Designing a nanobody against a DUF5615 domain-containing protein

The target is a DUF5615 domain-containing protein from Chloroflexota, and the sequence used may be just one domain of it. The binder is a nanobody of 125 residues. Residues are numbered sequentially along each chain, not by an antibody scheme.

Target sequence: MSESIRLYLDEDAQRTALVRALRARQFDVLTANEAGQVGVTDAEQLSYAAWQRHTIFTFNRGDFIQLHTKYMQQNQSHAGIIVSDQLEIGVITRRLLRLLDNRSGEDMQNWLEFLSNWR

Starting nanobody: QVQLVESGGGSVQAGGSLRLSCAASGSISSLNFVGWFRQAPGKEREGVAALVTKRGSTYYADSVKGRFTVSLDNAKNTVYLQMNSLKPEDTALYYCAALTDSLLYGVDAHIYDYWGQGTQVTVSA

The site is largely helical. On the target, one helical stretch presents A43, E44, S47, Y48, A50, W51 and Q52, and another presents L67, K70, Y71 and Q74. Strands contribute R6 and L30, and loops add Q37, R53, N75, Q76 and S77.

The starting nanobody surrounds target W51 with F33 from CDR1, A50 and Y59 from CDR2, and Y105 and V107 from CDR3. Binder R55 and D62 form salt bridges with target E44 and R6, while binder D108, H110 and I111 meet the target's Q74 to S77 segment.

Structures and outcomes alike are computed, so no experiment stands behind any verdict. Each mutant is built on the running best and compared with it.

Mutant 1. The swap is F33->T in CDR1, where the phenylalanine packs against target W51. When binding is assessed, the mutant is predicted to bind less strongly than the running best, which remains the starting design. No reliable pose emerges, so the new contacts are unknown. A short, partly polar threonine probably cannot cover the tryptophan as an aromatic ring does.

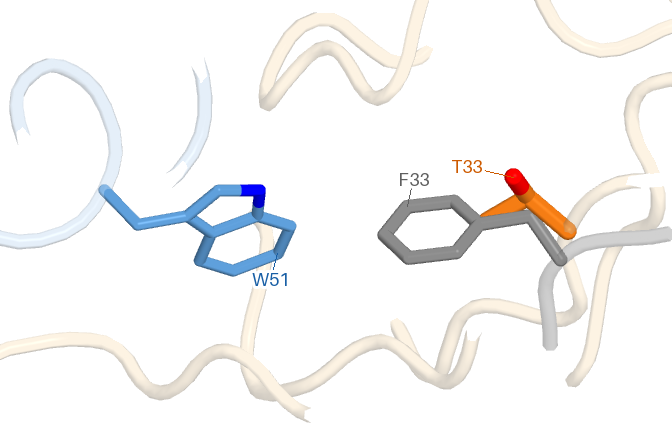
Binder swap F33->T beside target W51, with the old side chain in gray, the new one in orange and target residues in blue. In every panel, a dashed line is a polar contact in that particular model; the text goes by what most predictions agree on, which may be fewer bonds.

Mutant 2. The swap is Y112->P in CDR3, where the tyrosine only grazes target W51. This mutant is expected to bind far less avidly than the running best and is set aside. Its position on the target cannot be modelled with confidence. So light a contact hardly explains the loss, which suggests that the tyrosine side chain helps hold CDR3 in shape. Proline also removes a backbone NH and restricts the chain.

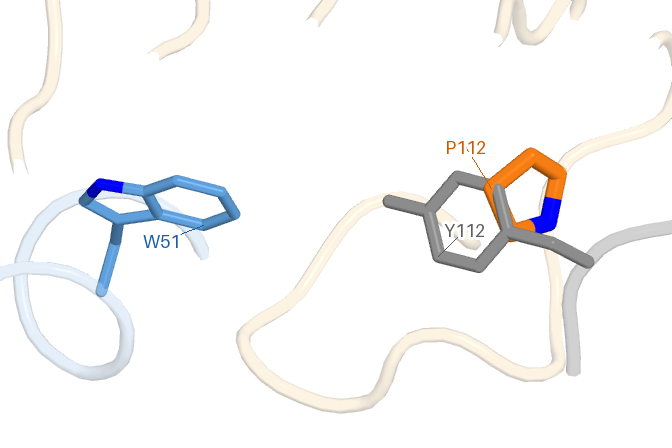
Binder swap Y112->P, shown with target W51.

Mutant 3. The swap is L103->D in CDR3, where the leucine makes only marginal contact with target A43. The predicted interaction with the target benefits, and this mutant becomes the running best. D103 forms a salt bridge with target K70, and binder V107 gains packing against target A50. The likely reason is that an underused hydrophobic side chain gives way to a carboxylate within reach of a positive charge.

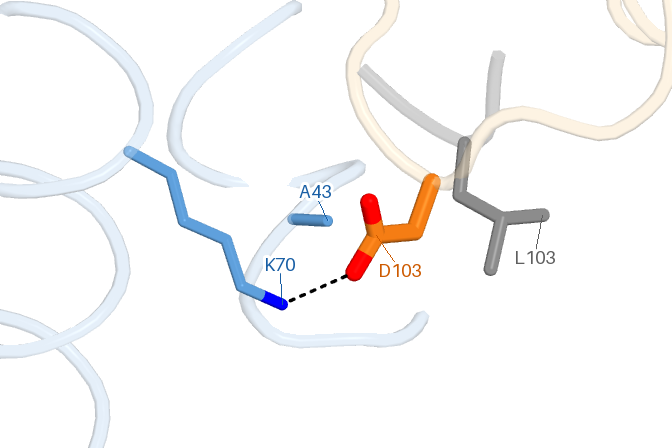
Binder swap L103->D, shown with target A43 and K70.

Mutant 4. The swap is A50->P in the binder's CDR2, where the alanine lies against target W51. Predicted affinity after the swap is greatly reduced, and the alanine stays. The complex has no dependable pose. Proline cannot donate a backbone hydrogen bond, so it may distort the start of CDR2, and its ring may crowd a spot where a methyl group fits against the tryptophan.

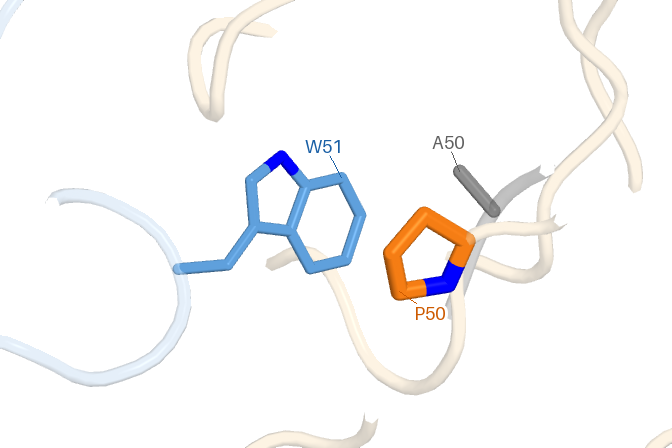
Binder swap A50->P, shown with target W51.

Mutant 5. The swap is G106->K in CDR3, where the glycine brushes target W51 and Q76. With lysine in place, computed affinity worsens sharply, so the running best is unchanged. The mutant does not settle into a credible pose. Glycine has no side chain and allows backbone angles that other residues resist, and the loop may need either property to lie so close to the target.

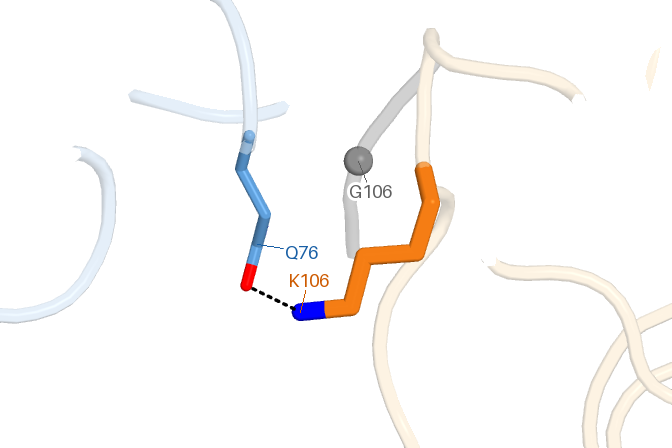
Binder swap G106->K, shown with target Q76.

Mutant 6. The swap is Y105->F in CDR3. The tyrosine packs on target E44 and S47 and makes hydrogen bonds involving backbone with S47 and W51. Modelled in complex with the target, the mutant is seemingly a weaker binder and is not kept. F105 retains the packing and the S47 bond and adds contact with target A43, but the W51 bond disappears, and binder L104 leaves target Y71. Only a hydroxyl is removed, so that group plausibly helps seat the residue in its hydrogen bonding position.

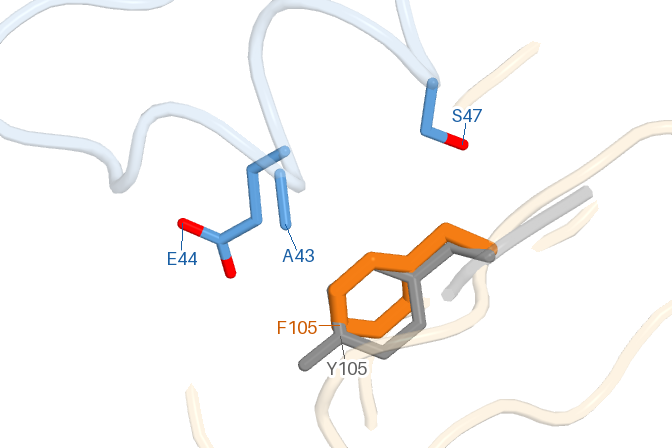
Binder swap Y105->F, shown with target A43, E44 and S47.

Mutant 7. The swap is Y59->K in CDR2, where the ring rests on target S47, Y48 and W51. The mutant is predicted to bind much less strongly than the running best and is dropped. No trustworthy pose is available to inspect. A flexible, charged lysine is presumably a poor substitute for a flat ring on this largely aromatic patch.

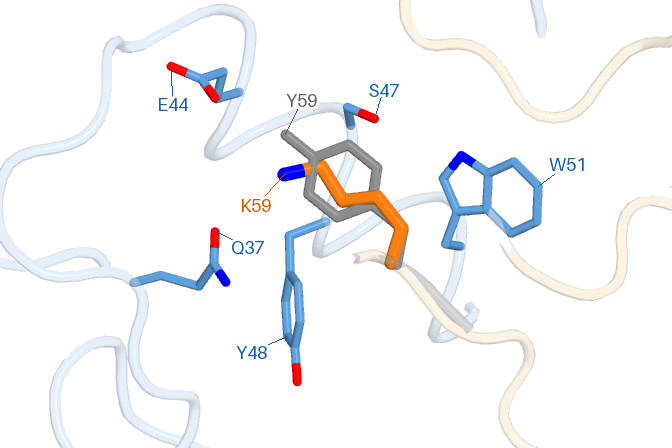
Binder swap Y59->K, shown with target Q37, E44, S47, Y48 and W51.

Mutant 8. The swap is Y59->N, replacing the same tyrosine that spans target S47, Y48 and W51. By the prediction, this mutant is likely to bind less avidly than the running best, and the tyrosine stays. N59 still packs on Y48 and W51 but no longer on S47. The small, neutral amide costs less than lysine does, yet both results suggest that the patch prefers a broad aromatic surface.

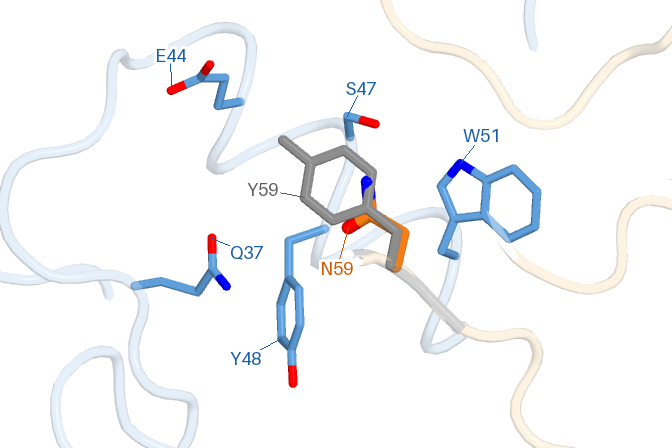
Binder swap Y59->N, shown with target Q37, E44, S47, Y48 and W51.

Mutant 9. The swap is T100->A in CDR3, where the threonine has no stable contact with the target. The modelled interaction benefits, and the new running best carries T100->A/L103->D. A100 makes no stable contact either. Elsewhere, binder D62 gains packing on target Q52, while binder L104 loses it on target Y71. These changes do not clearly explain the gain, though a smaller, unbranched side chain may let CDR3 settle more comfortably.

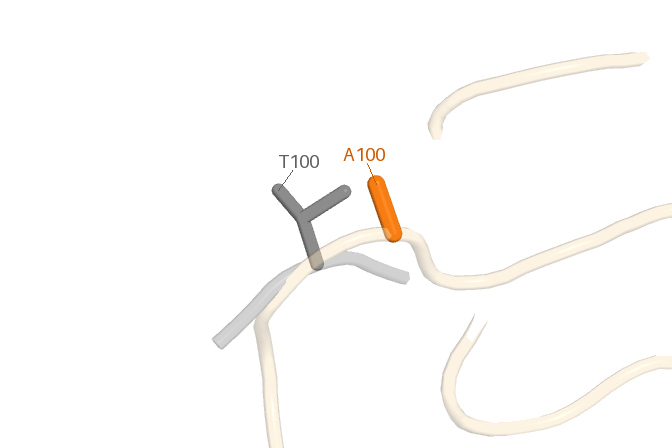
Binder swap T100->A, with no target residue close enough to be drawn.

Mutant 10. The swap is S102->E in CDR3, where the serine has no lasting contact with the target. Computed affinity after the swap is much reduced, and the serine is retained. E102 finds no target partner. Binder Y105 gains packing on target S47, and binder D62 loses it on target Q52, which hardly accounts for so large a fall. A longer, negative side chain next to binder D103 may unsettle the loop.

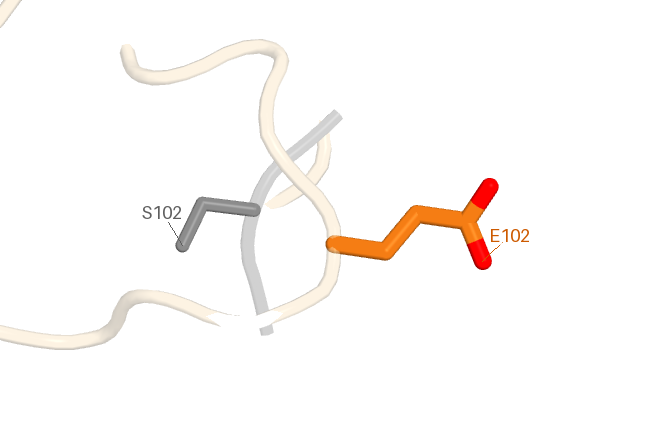
Binder swap S102->E, with no target residue near enough to show.

Mutant 11. The swap is T53->V in CDR2, where the threonine does not steadily touch the target. With valine in place, predicted affinity is roughly maintained, and the running best stands. V53 also stays clear of the target, and binder D62 loses its packing on target Q52. Valine has nearly the shape of threonine, so the hydroxyl seems to matter little here. The D62 packing also appears dispensable, making it a weak explanation for other outcomes.

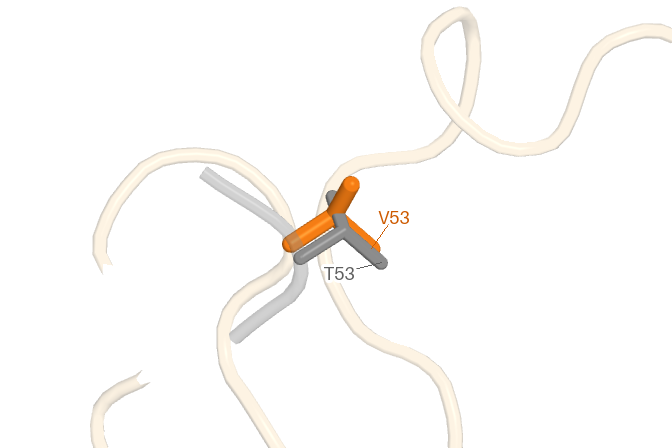
Binder swap T53->V, with no target residue in drawing range.

Mutant 12. The swap is L99->I near the base of CDR3, where the leucine makes no consistent target contact. In the modelled complex the mutant is seemingly a far weaker binder, and it is discarded. I99 has no steady contact either, but binder Y105 loses its backbone hydrogen bonds with target S47 and W51, gaining one with Q76 and packing on A43. Binder R55 gains packing on target E44, and binder D62 loses it on target Q52. Isoleucine branches closer to the backbone than leucine, which may reposition the loop and pull Y105 out of register.

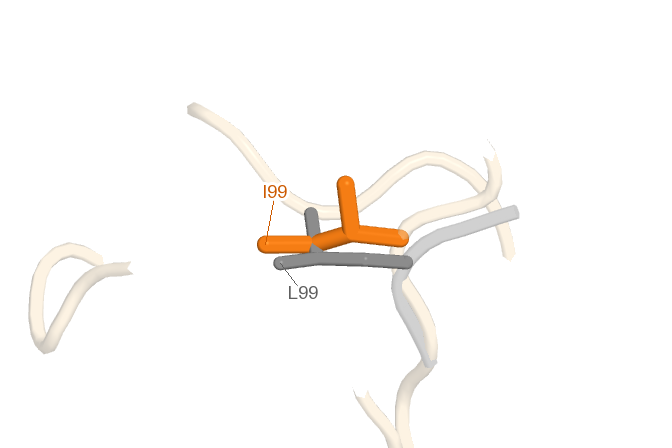
Binder swap L99->I, with no target residue close enough to appear.

Mutant 13. The swap is Y112->F in CDR3, at the tyrosine that lightly touches target W51. The mutant is predicted to bind far less strongly than the running best, so the tyrosine remains. F112 has no steady target contact, and the pose shifts. Hydrogen bonds from binder K65 to target Y48 and from binder Y105 to target S47 are lost, along with the D62 packing on target Q52. Read alongside the proline mutant, this suggests that a ring is not enough and that the hydroxyl helps organize the binding surface.

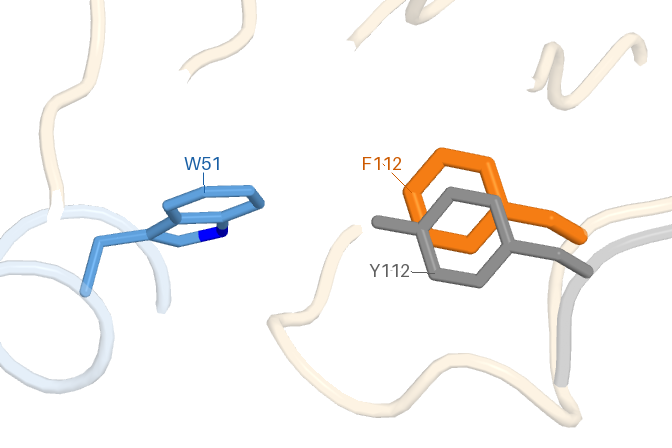
Binder swap Y112->F, shown with target W51.

Mutant 14. The swap is L104->S in CDR3, where the leucine packs on target K70 in the running best. This mutant is expected to bind less avidly and is not carried forward. S104 loses the K70 packing and only skims target Q76, while binder Y105 gains contact with target A43. Serine is probably too small and polar to replace leucine against the hydrocarbon part of the lysine.

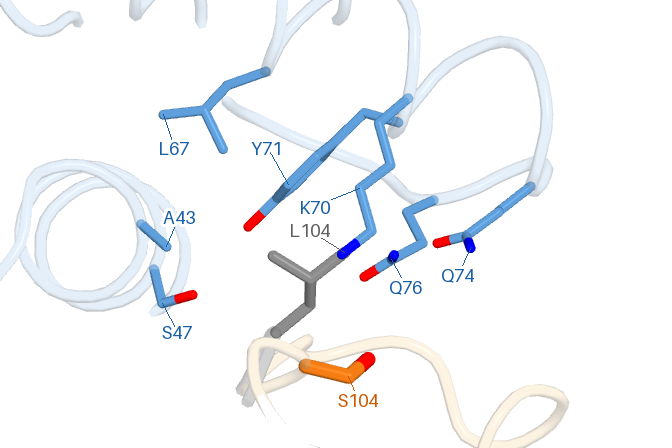
Binder swap L104->S, shown with target residues including K70, Y71, Q74 and Q76.

Mutant 15. The swap is G106->H in CDR3, where the glycine now lies in faint contact with target S47, W51 and Q76. The predicted interaction suffers badly, and the glycine is kept. No convincing pose is found. Histidine and lysine differ in shape and chemistry but fare alike, which points to a need for glycine's small size or backbone freedom.

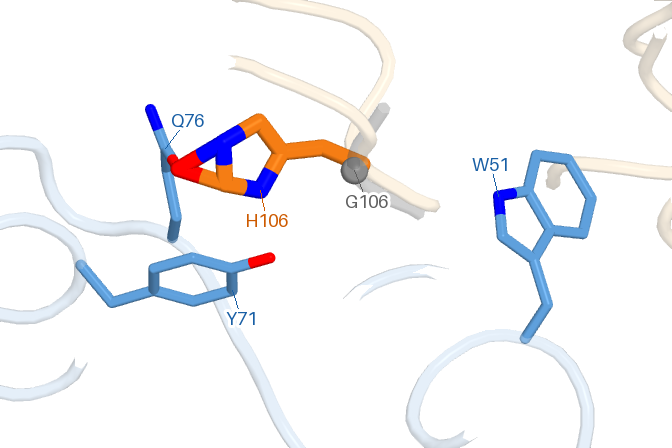
Binder swap G106->H, shown with target W51, Y71 and Q76.

Mutant 16. The swap is L104->E, replacing the leucine that rests against target K70. Modelled affinity after the swap is reduced, and the running best is unchanged. E104 forms a salt bridge with K70 and a hydrogen bond with target Q76, while binder V107 loses its packing on target A50. Binder D103 already offers K70 a negative charge, so a second may add too little to repay the loss of a nonpolar side chain.

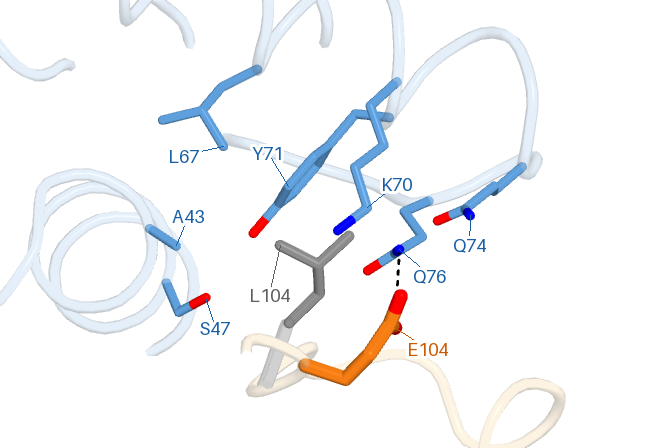
Binder swap L104->E, shown with target residues including K70, Y71, Q74 and Q76.

Mutant 17. The swap is I111->N in CDR3, where the isoleucine packs on target Q76. With asparagine in place, predicted affinity worsens, and the isoleucine stays. N111 still packs on Q76, and binder D62 loses its packing on target Q52, so the contacts explain little. A polar amide may pay more to shed its water here, or may support the loop less well.

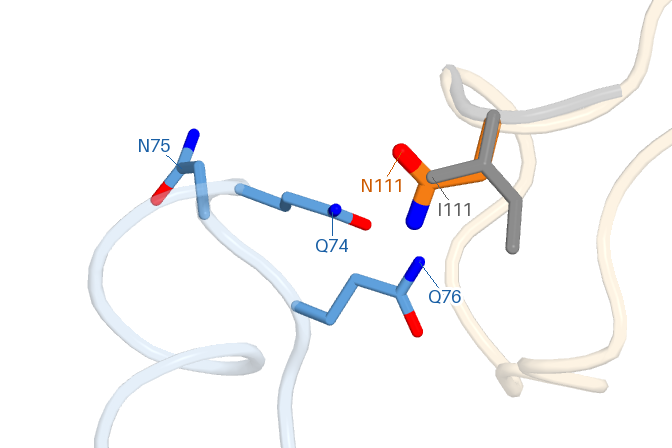
Binder swap I111->N, shown with target Q74, N75 and Q76.

Mutant 18. The swap is L104->Y, again at the leucine that lies against target K70. Modelled with the target, the mutant is seemingly a much weaker binder and is set aside. Y104 packs on target K70, Y71, Q74 and Q76 and hydrogen bonds to both glutamines. Binder Y105 gains packing on target S47, and binder D62 loses it on target Q52. The added contacts do not explain the loss, but the bulky ring may strain the loop's fit. Together, the swaps at 104 suggest a preference for a nonpolar side chain of moderate size.

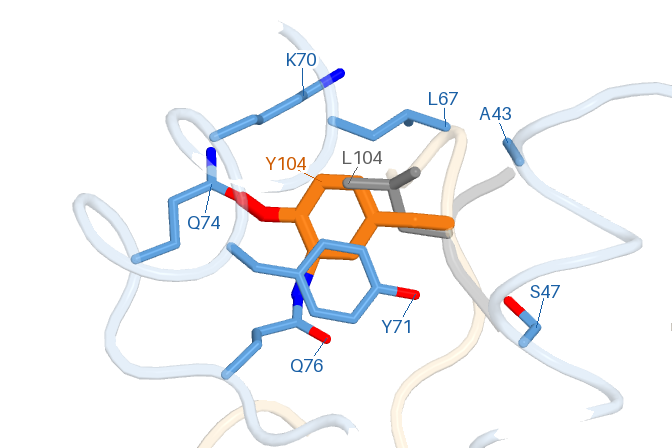
Binder swap L104->Y, shown with target residues including K70, Y71, Q74 and Q76.

The best design overall is T100->A/L103->D. It is predicted to bind far better than the starting nanobody, and its modelled interface is moderately confident.

Final nanobody: QVQLVESGGGSVQAGGSLRLSCAASGSISSLNFVGWFRQAPGKEREGVAALVTKRGSTYYADSVKGRFTVSLDNAKNTVYLQMNSLKPEDTALYYCAALADSDLYGVDAHIYDYWGQGTQVTVSA

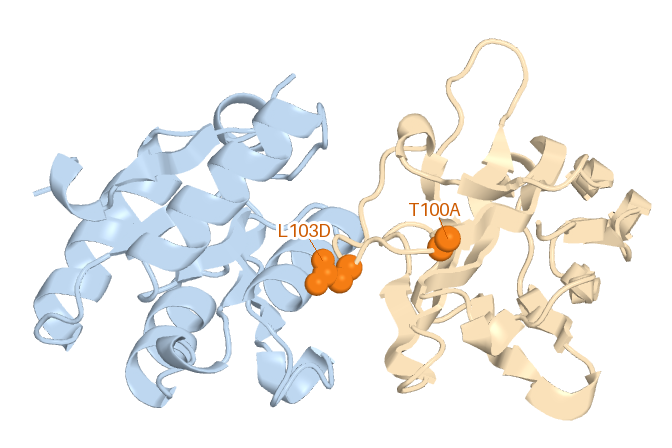
The whole final complex, with the target in pale blue, the binder in pale orange and the side chains that differ from the start as orange spheres.

What the predictions favor against this target is, first, a close fit around its W51 and the neighboring helix surface. On the binder, that means aromatic rings at 33 and 59, a small alanine at 50, and tyrosine with its hydroxyl at 105. Near target K70 they favor aspartate at binder 103 beside leucine at 104, although the salt bridge seen when D103 arrives is not among the final model's main contacts. Against target Q76, nonpolar isoleucine is preferred to asparagine at binder 111.

The final model also keeps salt bridges from binder R55 and D62 to target E44 and R6. Binder Y60, K65, D108 and H110 hydrogen bond to target Q52, Y48, S77 and N75 respectively, and binder V107 packs on target A50 and W51. None of these binder positions is swapped, so their individual worth is untested.

The predictions also favor particular CDR3 residues that touch the target little or not at all, probably because they shape the loop: leucine at 99, alanine at 100, serine at 102, glycine at 106 and tyrosine at 112. They disfavor proline at 50 or 112, large side chains at 106, lysine at 59, and glutamate at 102 or 104. Even conservative swaps at 99 and 112 carry a large predicted cost, and extra contacts at 104 do not make up for the loss of its leucine.